Q: What chemical problem does this site pose for a binder?

A: The target, a nucleoside-diphosphate kinase from a Lentimicrobiaceae bacterium, presents greasy isoleucine and leucine side chains among aspartates and glutamates. A binder has to cover the greasy parts while leaving the acidic groups either water or polar partners. Structures and outcomes here are all computed, with no experiment behind them.

Q: The target sequence is: MRSTSDIQEDGFGYNSTMLADYDSFIIIKPKFLRYTDEIIKDLHRHDFIIIEAEEKTLTREEAETIYSCHKGKPFFDELVEYMTSGPCIGMILLSPFSDKYHATEVLLQIKSKYRKRYSIDKTRNVMHCSDSYQSALHEAETFFNQH

The starting nanobody, numbered sequentially along its chain, is: QVQLQESGGGLVQAGGSLTLSCAVSGLTSDRVVTGWFRQAPGKEREFVAAIISSNGRTYYTDSVKGRFTISRDNAKNTVFLQMNSLKPEDTAVYYCAAVDRDQSTYSSRGFLFDYWGQGTQVTVSS

Folding the sequences together gives this model.
């Protein structure tokens, strides 16, 4: 469930639905949205399809939940502050691969390419990719269903 | 101009079958993805199935796997959704949608799929 303030593209009352059998979830981080079209073209080149997308500014609760594996680390507060500092874009992806590890490997290669090219630092590093199927379900549920 | 025209909707009993068609014109690229979305009364629009024109690869949401089949007639640029073992929960307006992967932008149409049909009603009675 999404708040109306977080939905720019809801021309049909569109909202995220089931966290079904999808492979991956990504976030294009704040201040990197100008690379969205370039990233989408790369995803399509690898035969991913994007079935859900939303531009929103995360609440602190959402960001803390998505990045909960980093709680207690010295950079956690800075990461949460950054991820709530402006709009980001979350996307649910279906991959062409039956092996979810291969889908993750391809996404990590894409992430590495953009991080190498455009990262400012270890926090402002372009994009977030879920690192497993379990993480993708949890993170997508948090991103799309909070309001 | 790009046009998508759905046909094949209607009323069917639970357990029955329907075939939806989507005629796609104005897109000549092999890099087109064509798919189906649906919107049930009082619910948000959801992804159903998609097919990539260049390699025939298909994608399905979990609730339709094993019951629905998406396919493409290469010669006529027409995409089909064969719906078998229909349930009342499949009642919705079904929309054909398409994106040209070479020219798609996130914000160009307000949706990730850039082109949308008008929709066709599918009603599954018990």
């Amino acid at each position: 469930m999404r708040s109306t303030s977080d939905i720019q593209e809801d021309g049909f009352g569109y909202n995220s639905t089931m966290l079904a059998d999808y492979d991956s979830f990504i976030i294009i981080k704040p201040k990197f949205l100008r690379y969205t079209d370039e990233i989408i073209k790369d995803l399509h080149r690898h035969d991913f399809i994007i079935i859900e997308a939303e531009e929103k500014t995360l609440t602190r609760e959402e960001a803390e939940t998505i990045y909960s594996c980093h709680k207690g680390k010295p950079f956690f507060d800075e990461l949460v502050e950054y991820m709530t500092s402006g709009p980001c874009i979350g996307m649910i992806l279906l991959s062409p691969f039956s092996d979810k590890y291969h889908a993750t490997e391809v996404l990590l290669q894409i992430k590495s390419k953009y991080r190498k090219r455009y990262s400012i630092d270890k926090t402002r590093n372009v994009m977030h990719c879920s690192d497993s199927y379990q993480s993708a379900l949890h993170e997508a549920e948090t991103f799309f269903n909070q309001h | 101009q790009v046009q998508l025209q759905e046909s094949g909707g209607g009323l069917v009993q639970a357990g029955g079958s329907l075939t939806l068609s989507c005629a796609v014109s104005g897109l000549t690229s092999d890099r087109v993805v064509t798919g189906w979305f649906r919107q049930a009364p009082g619910k948000e629009r959801e992804f159903v199935a998609a097919i990539i024109s260049s390699n025939g690869r298909t994608y399905y949401t979990d609730s339709v796997k094993g019951r629905f089949t998406i396919s493409r007639d290469n010669a006529k640029n027409t995409v089909f959704l064969q719906m078998n073992s229909l349930k009342p929960e499949d009642t919705a307006v079904y929309y054909c949608a398409a994106v040209d992967r070479d020219q798609s932008t996130y914000s160009s149409r307000g949706f990730l799929f850039d082109y949308w049909g008008q929709g066709t009603q599918v009603t599954v009675s018990s």

Each step mutates the best nanobody so far, the parent. Would glutamate in place of Phe111 be expected to raise or lower binding?

A: Lower it sharply, the model suggests. This CDR3 phenylalanine has no lasting contact with the target, yet the mutant cannot be placed reliably. The contacts leave that unexplained.

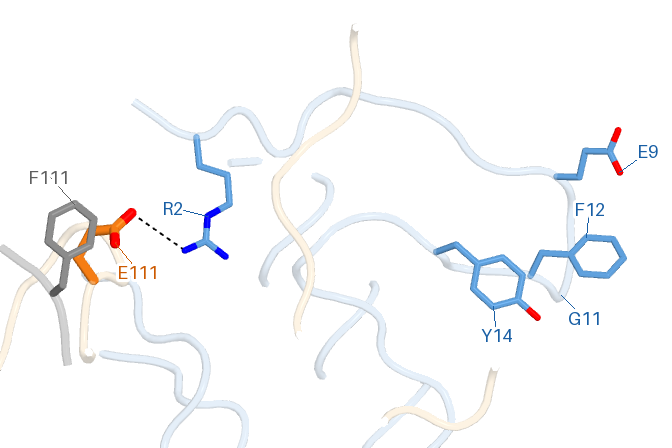
Glutamate (orange) in place of Phe111 (gray), with target residues including Glu9, Phe12 and Tyr14 in blue. In every panel, a dashed line is a polar contact in that particular model; a bond that most other predictions lack is treated as absent in the text.

Q: Could methionine in place of Tyr106 give a tighter predicted hold?

A: No, a looser one is predicted. Both side chains rest against target Thr36 and Ile89 from CDR3, but the backbone hydrogen bond to target Asp37 disappears. The binder shifts, and its Asp62 loses a hydrogen bond to the backbone of target Asp21. The flexible chain may position the loop less well than tyrosine does.

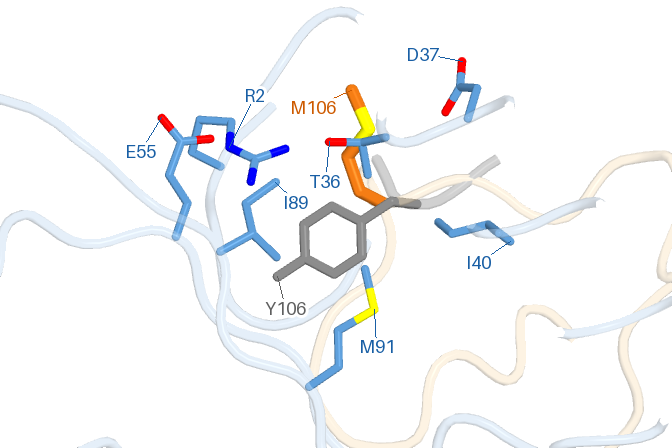
Methionine in place of Tyr106, with target Thr36, Asp37 and Ile89.

Q: Do threonine in place of Ser104 and leucine in place of Phe113 improve computed affinity?

A: No, computed affinity drops steeply. The original CDR3 residues only graze target His44 and Ile50, respectively, which hardly explains why no credible complex forms. Neither mutation can be blamed alone.

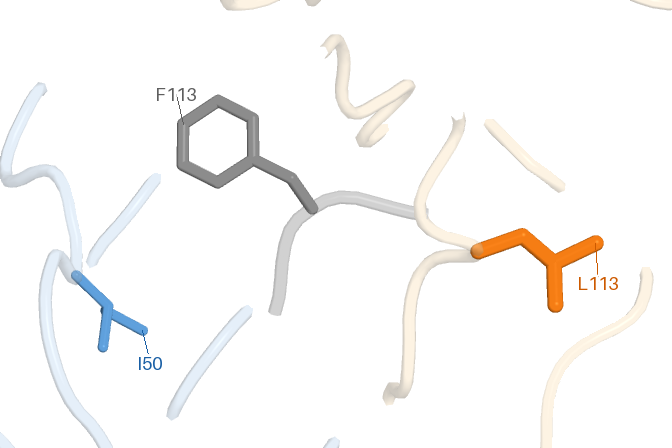
Leucine in place of Phe113, overlaid on the parent's pose, with target Ile50.

Q: Would the variant with isoleucine in place of Tyr59 be predicted to bind less well?

A: Yes, far less well in the model. In CDR2, Tyr59 lies against target Ile49, Leu94, Ser95 and Pro96 and hydrogen-bonds to the backbone of target Asp47. Isoleucine has neither ring nor hydroxyl, which may be why the variant finds no dependable position.

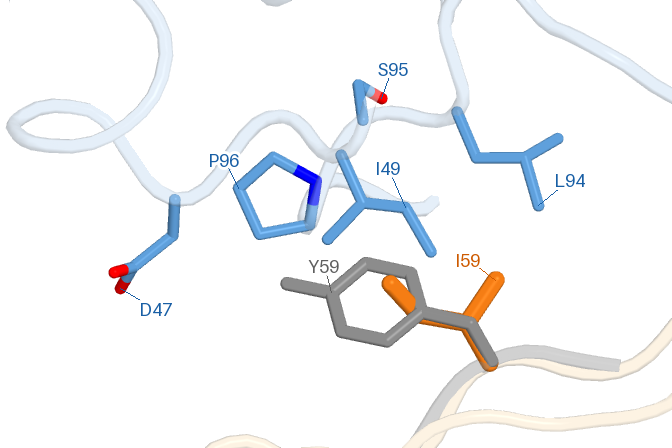
Isoleucine in place of Tyr59, overlaid on the parent's pose, with target Asp47, Ile49, Leu94 and Pro96.

Q: What is the estimate for aspartate in place of Ile52 with leucine in place of Tyr59: stronger, weaker or preserved binding?

A: Much weaker, by this estimate, with no convincing fit. The tyrosine is gone again, and binder position 52, which touches target Asp47 in the parent, now carries a like charge. Either could hurt.

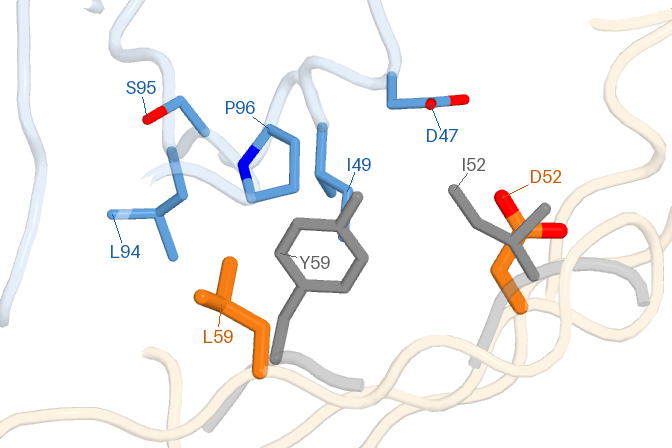
Aspartate in place of Ile52 and leucine in place of Tyr59, with target Asp47, Ile49 and Leu94.

Q: Would proline in place of Ala50 be expected to raise or lower binding?

A: Lower it greatly, by prediction. This CDR2 alanine only brushes target Ile49, yet the mutant's placement becomes uncertain. Proline restricts the backbone and removes its amide hydrogen, so it may distort the nanobody itself.

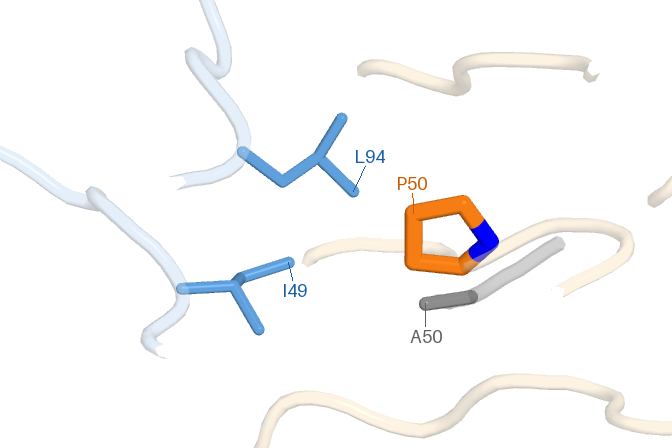
Proline in place of Ala50, with target Ile49 and Leu94.

Q: Could threonine in place of Phe111 tighten the modelled hold?

A: No, the modelled hold is far looser, with no reliable complex. An uncharged replacement fares like glutamate, so charge alone seems insufficient as an explanation. Perhaps the ring supports the shape of CDR3.

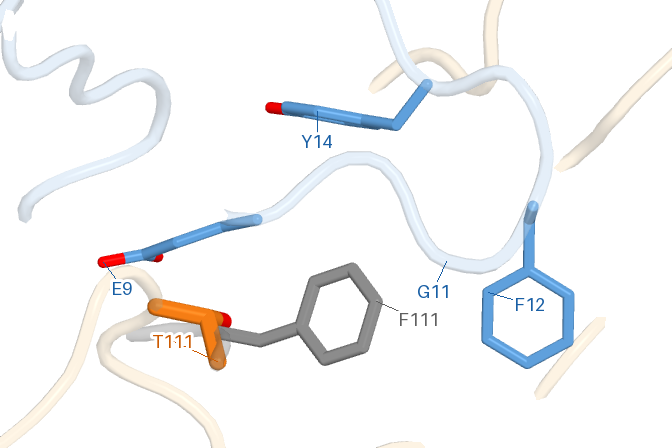
Threonine in place of Phe111, overlaid on the parent's pose, with target Phe12 and Tyr14.

Q: Does leucine in place of Asn55 improve predicted affinity?

A: No, predicted affinity falls heavily. This CDR2 asparagine hydrogen-bonds to target Asp47, and the mutant has no trustworthy placement. Leucine is similar in size, but its side chain cannot donate a hydrogen bond, so the acid probably loses a useful partner.

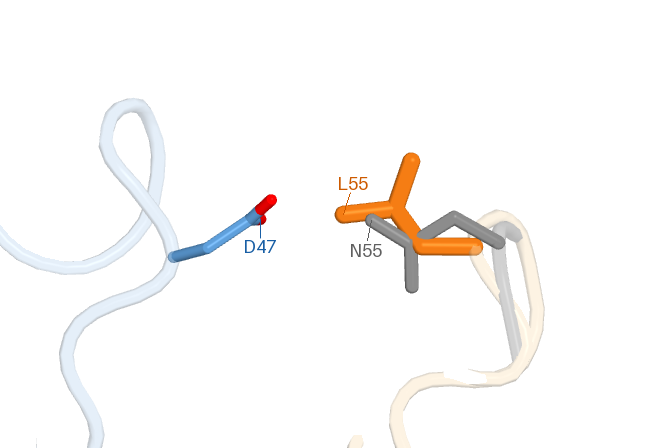
Leucine in place of Asn55, overlaid on the parent's pose, with target Asp47.

Q: With arginine in place of Thr105 and lysine in place of Tyr106, would the nanobody be expected to bind less well?

A: Yes, much less well in the model, and no clear arrangement emerges. Binder Thr105 skims target Asp37, while binder Tyr106 covers target Thr36 and Ile89. Positive charge near an acid may not repay the lost ring, though this step cannot separate the mutations.

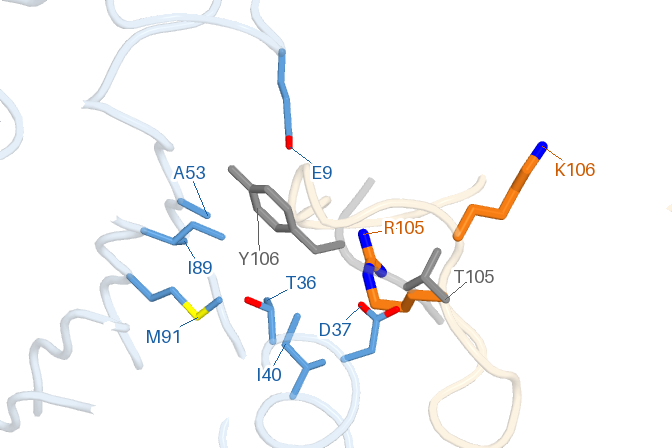
Arginine in place of Thr105 and lysine in place of Tyr106, overlaid on the parent's pose, with target Thr36, Asp37 and Ile89.

Q: Is tryptophan in place of Tyr106 estimated to strengthen, weaken or preserve binding?

A: Strengthen it, by this estimate, and the variant becomes the parent. Tryptophan keeps the contacts with target Thr36, Asp37 and Ile89 and also reaches target Ala53, Glu54, Glu55 and Met91, hydrogen-bonding to Glu55. A broad ring with a hydrogen-bond donor seems to suit this mixed greasy and acidic patch. The binder shifts, and its Asp62 gives up contact with target Ala20 and the hydrogen bond to target Asp21.

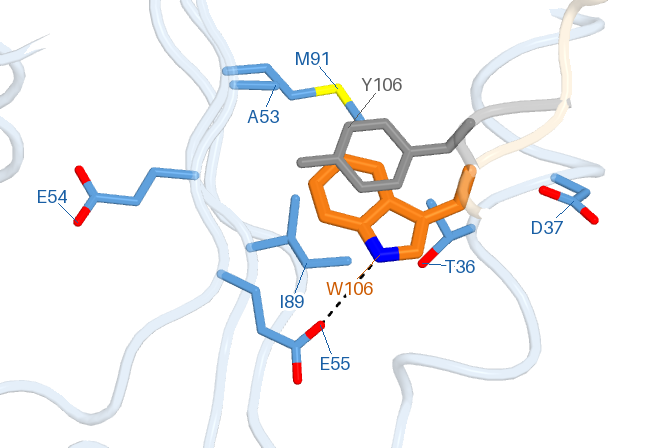
Tryptophan in place of Tyr106, with target Ala53, Glu55, Ile89 and Met91.

Q: Would histidine in place of Trp106 be expected to raise or lower binding?

A: A large fall is expected, with no settled fit. Histidine is also aromatic and can donate a hydrogen bond, but it is smaller and more polar. It probably cannot cover the surface around target Ala53, Ile89 and Met91 as tryptophan does.

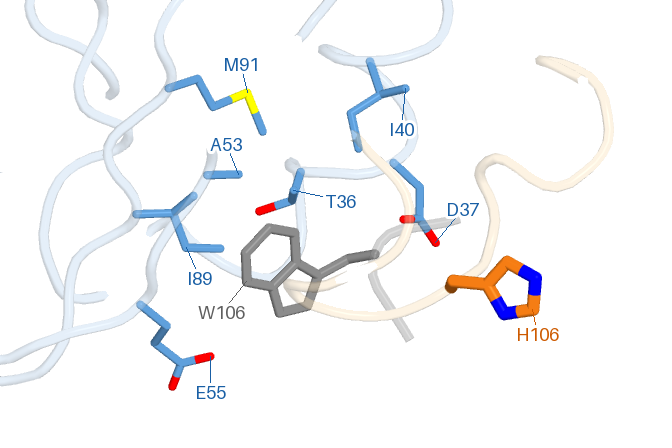
Histidine in place of Trp106, overlaid on the parent's pose, with target Ala53, Glu55, Ile89 and Met91.

Q: Could proline in place of Ala50 with glycine in place of Ser104 give a tighter computed hold?

A: No, the computed hold is much looser and the complex doubtful. The parent's light contacts with target Ile49 and His44 explain little. Proline alone does similar harm in the starting design, so it may be enough here, and glycine's own effect is unknown.

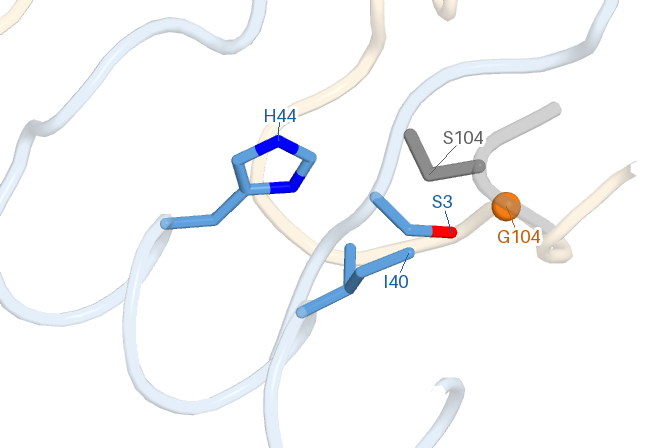
Glycine in place of Ser104, with target Ile40 and His44.

Q: Does isoleucine in place of Arg57 improve modelled affinity?

A: No, modelled affinity is about steady, and the parent stays. In the parent, this CDR2 arginine forms a salt bridge with target Asp47 and touches target Pro96, whereas isoleucine merely rests against Asp47. As the binder shifts, its Asn55 loses the hydrogen bond to that acid and its Ser104 gains one to target His44, perhaps in partial compensation. The salt bridge appears dispensable.

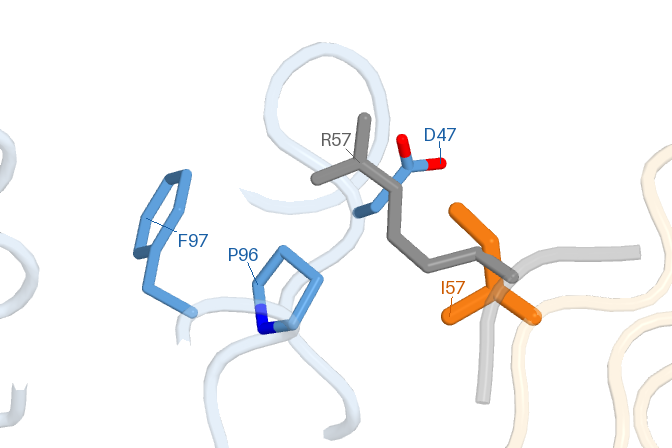
Isoleucine in place of Arg57, with target Asp47, Pro96 and Phe97.

Q: Would the variant with tyrosine in place of Leu112 be predicted to bind less well?

A: No, it is predicted to bind better, and it is carried forward. In CDR3, the leucine lies against target Ile50 and Glu52. Tyrosine keeps only the first of these contacts but adds a backbone-to-backbone hydrogen bond with target Ile51. The nanobody moves, so that its Ser108 pairs backbones with target Glu55 and its Arg109 meets target Glu54. Binder Ile52 trades target Asp47 for Ile49, while binder Thr105 and Trp106 leave target Asp37 and Thr36, respectively. Since the new hydrogen bonds join backbones, the ring may help by seating the loop along the target's strand.

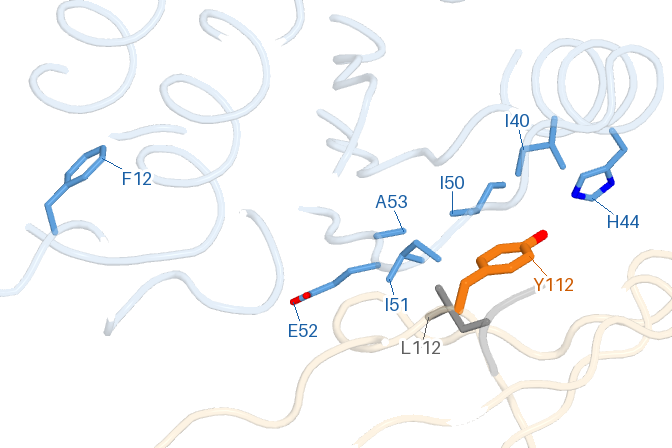
Tyrosine in place of Leu112, with target His44, Ile50, Ile51 and Glu52.

Q: What is the estimate for leucine in place of Ile52 with asparagine in place of Arg57?

A: Binding strengthens, by this estimate, and both mutations join the parent. Asparagine replaces the salt bridge to target Asp47 with a hydrogen bond and still touches target Pro96. Leucine loses isoleucine's contact with target Ile49 and only skims Asp47, while binder Thr61 parts from target Asp21. A short, neutral donor may suit the acid, but the contacts do not clearly explain the gain, and neither mutation can take the credit alone.

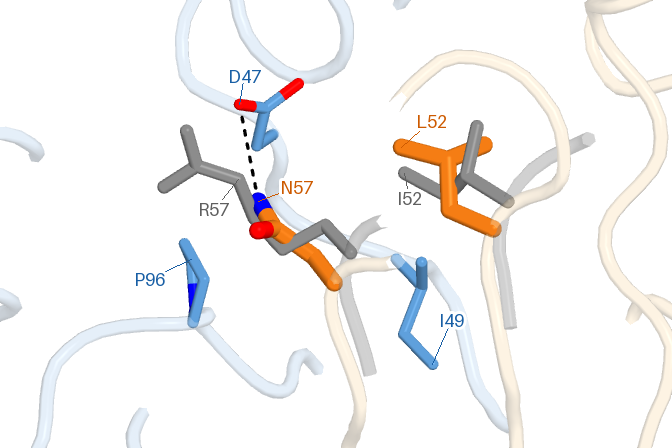
Leucine in place of Ile52 and asparagine in place of Arg57, with target Asp47, Ile49 and Pro96.

Q: Would proline in place of Ser107 with valine in place of Arg109 be expected to raise or lower binding?

A: Lower it greatly, the model suggests. In CDR3, Ser107 grazes target Glu55 and Arg109 lies against target Glu54, and neither replacement keeps a lasting contact. The binder shifts: its Trp106 and Ser108 lose hydrogen bonds to the backbones of target Ala53 and Glu55, and its Phe37 leaves target Ile51. Binder Tyr112 gains a hydrogen bond to target His44, apparently too little to compensate. Together the mutations seem to pull part of the loop off the strand.

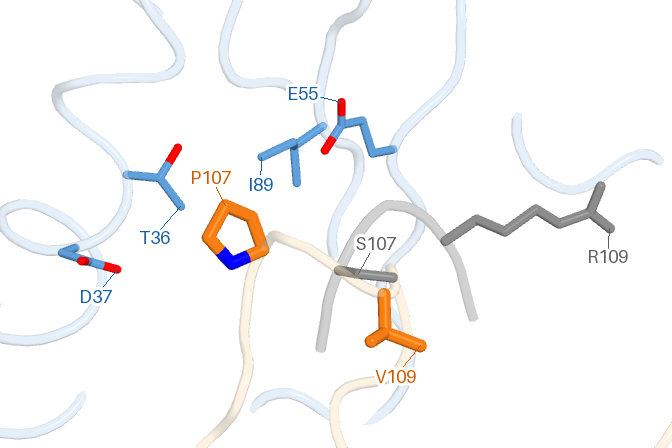
Proline in place of Ser107 and valine in place of Arg109, with the parent overlaid on the new pose beside target Asp37, Glu55 and Ile89.

Q: Which design comes out best overall?

A: The one carrying Leu52, Asn57, Trp106 and Tyr112. Its interface is confidently modelled, and it is predicted to bind far better than the starting nanobody.

Its sequence is: QVQLQESGGGLVQAGGSLTLSCAVSGLTSDRVVTGWFRQAPGKEREFVAAILSSNGNTYYTDSVKGRFTISRDNAKNTVFLQMNSLKPEDTAVYYCAAVDRDQSTWSSRGFYFDYWGQGTQVTVSS

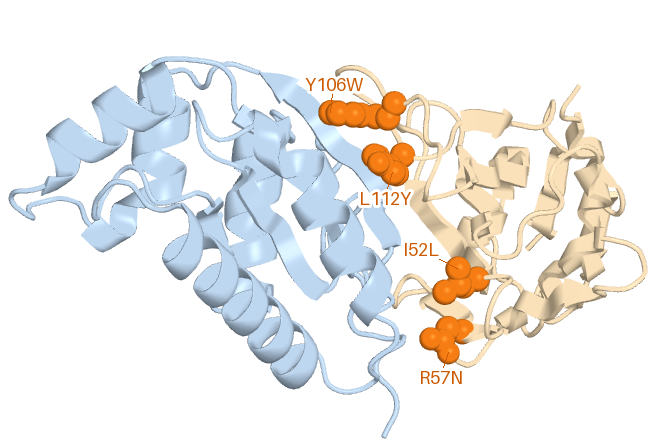
The whole final complex, with the target pale blue, the binder pale orange and the side chains that differ from the start as orange spheres.

Q: What does this target want from a binder?

A: The predictions favor a CDR3 that runs along the target's strand, with binder Ser108, Gly110 and Tyr112 pairing backbones with target Glu55, Ala53 and Ile51. They prefer the large ring of tryptophan at binder position 106 and tyrosine over leucine at 112. Target Ile49, Ile51 and Leu94 are covered by the binder's nonpolar Val33, Phe37 and Phe47 and by its Tyr59, which supplies both a ring and a hydrogen bond. Target Asp47 is well served by neutral donors at binder positions 55 and 57, with no need for a salt bridge.

In the binder, the predictions discourage aliphatic replacements for Tyr59, leucine at 55, methionine or histidine at 106, and proline at 50. They also disfavor proline at 107 combined with valine at 109, and polar replacements for Phe111, which seems to matter even before it comes to rest against target Glu52.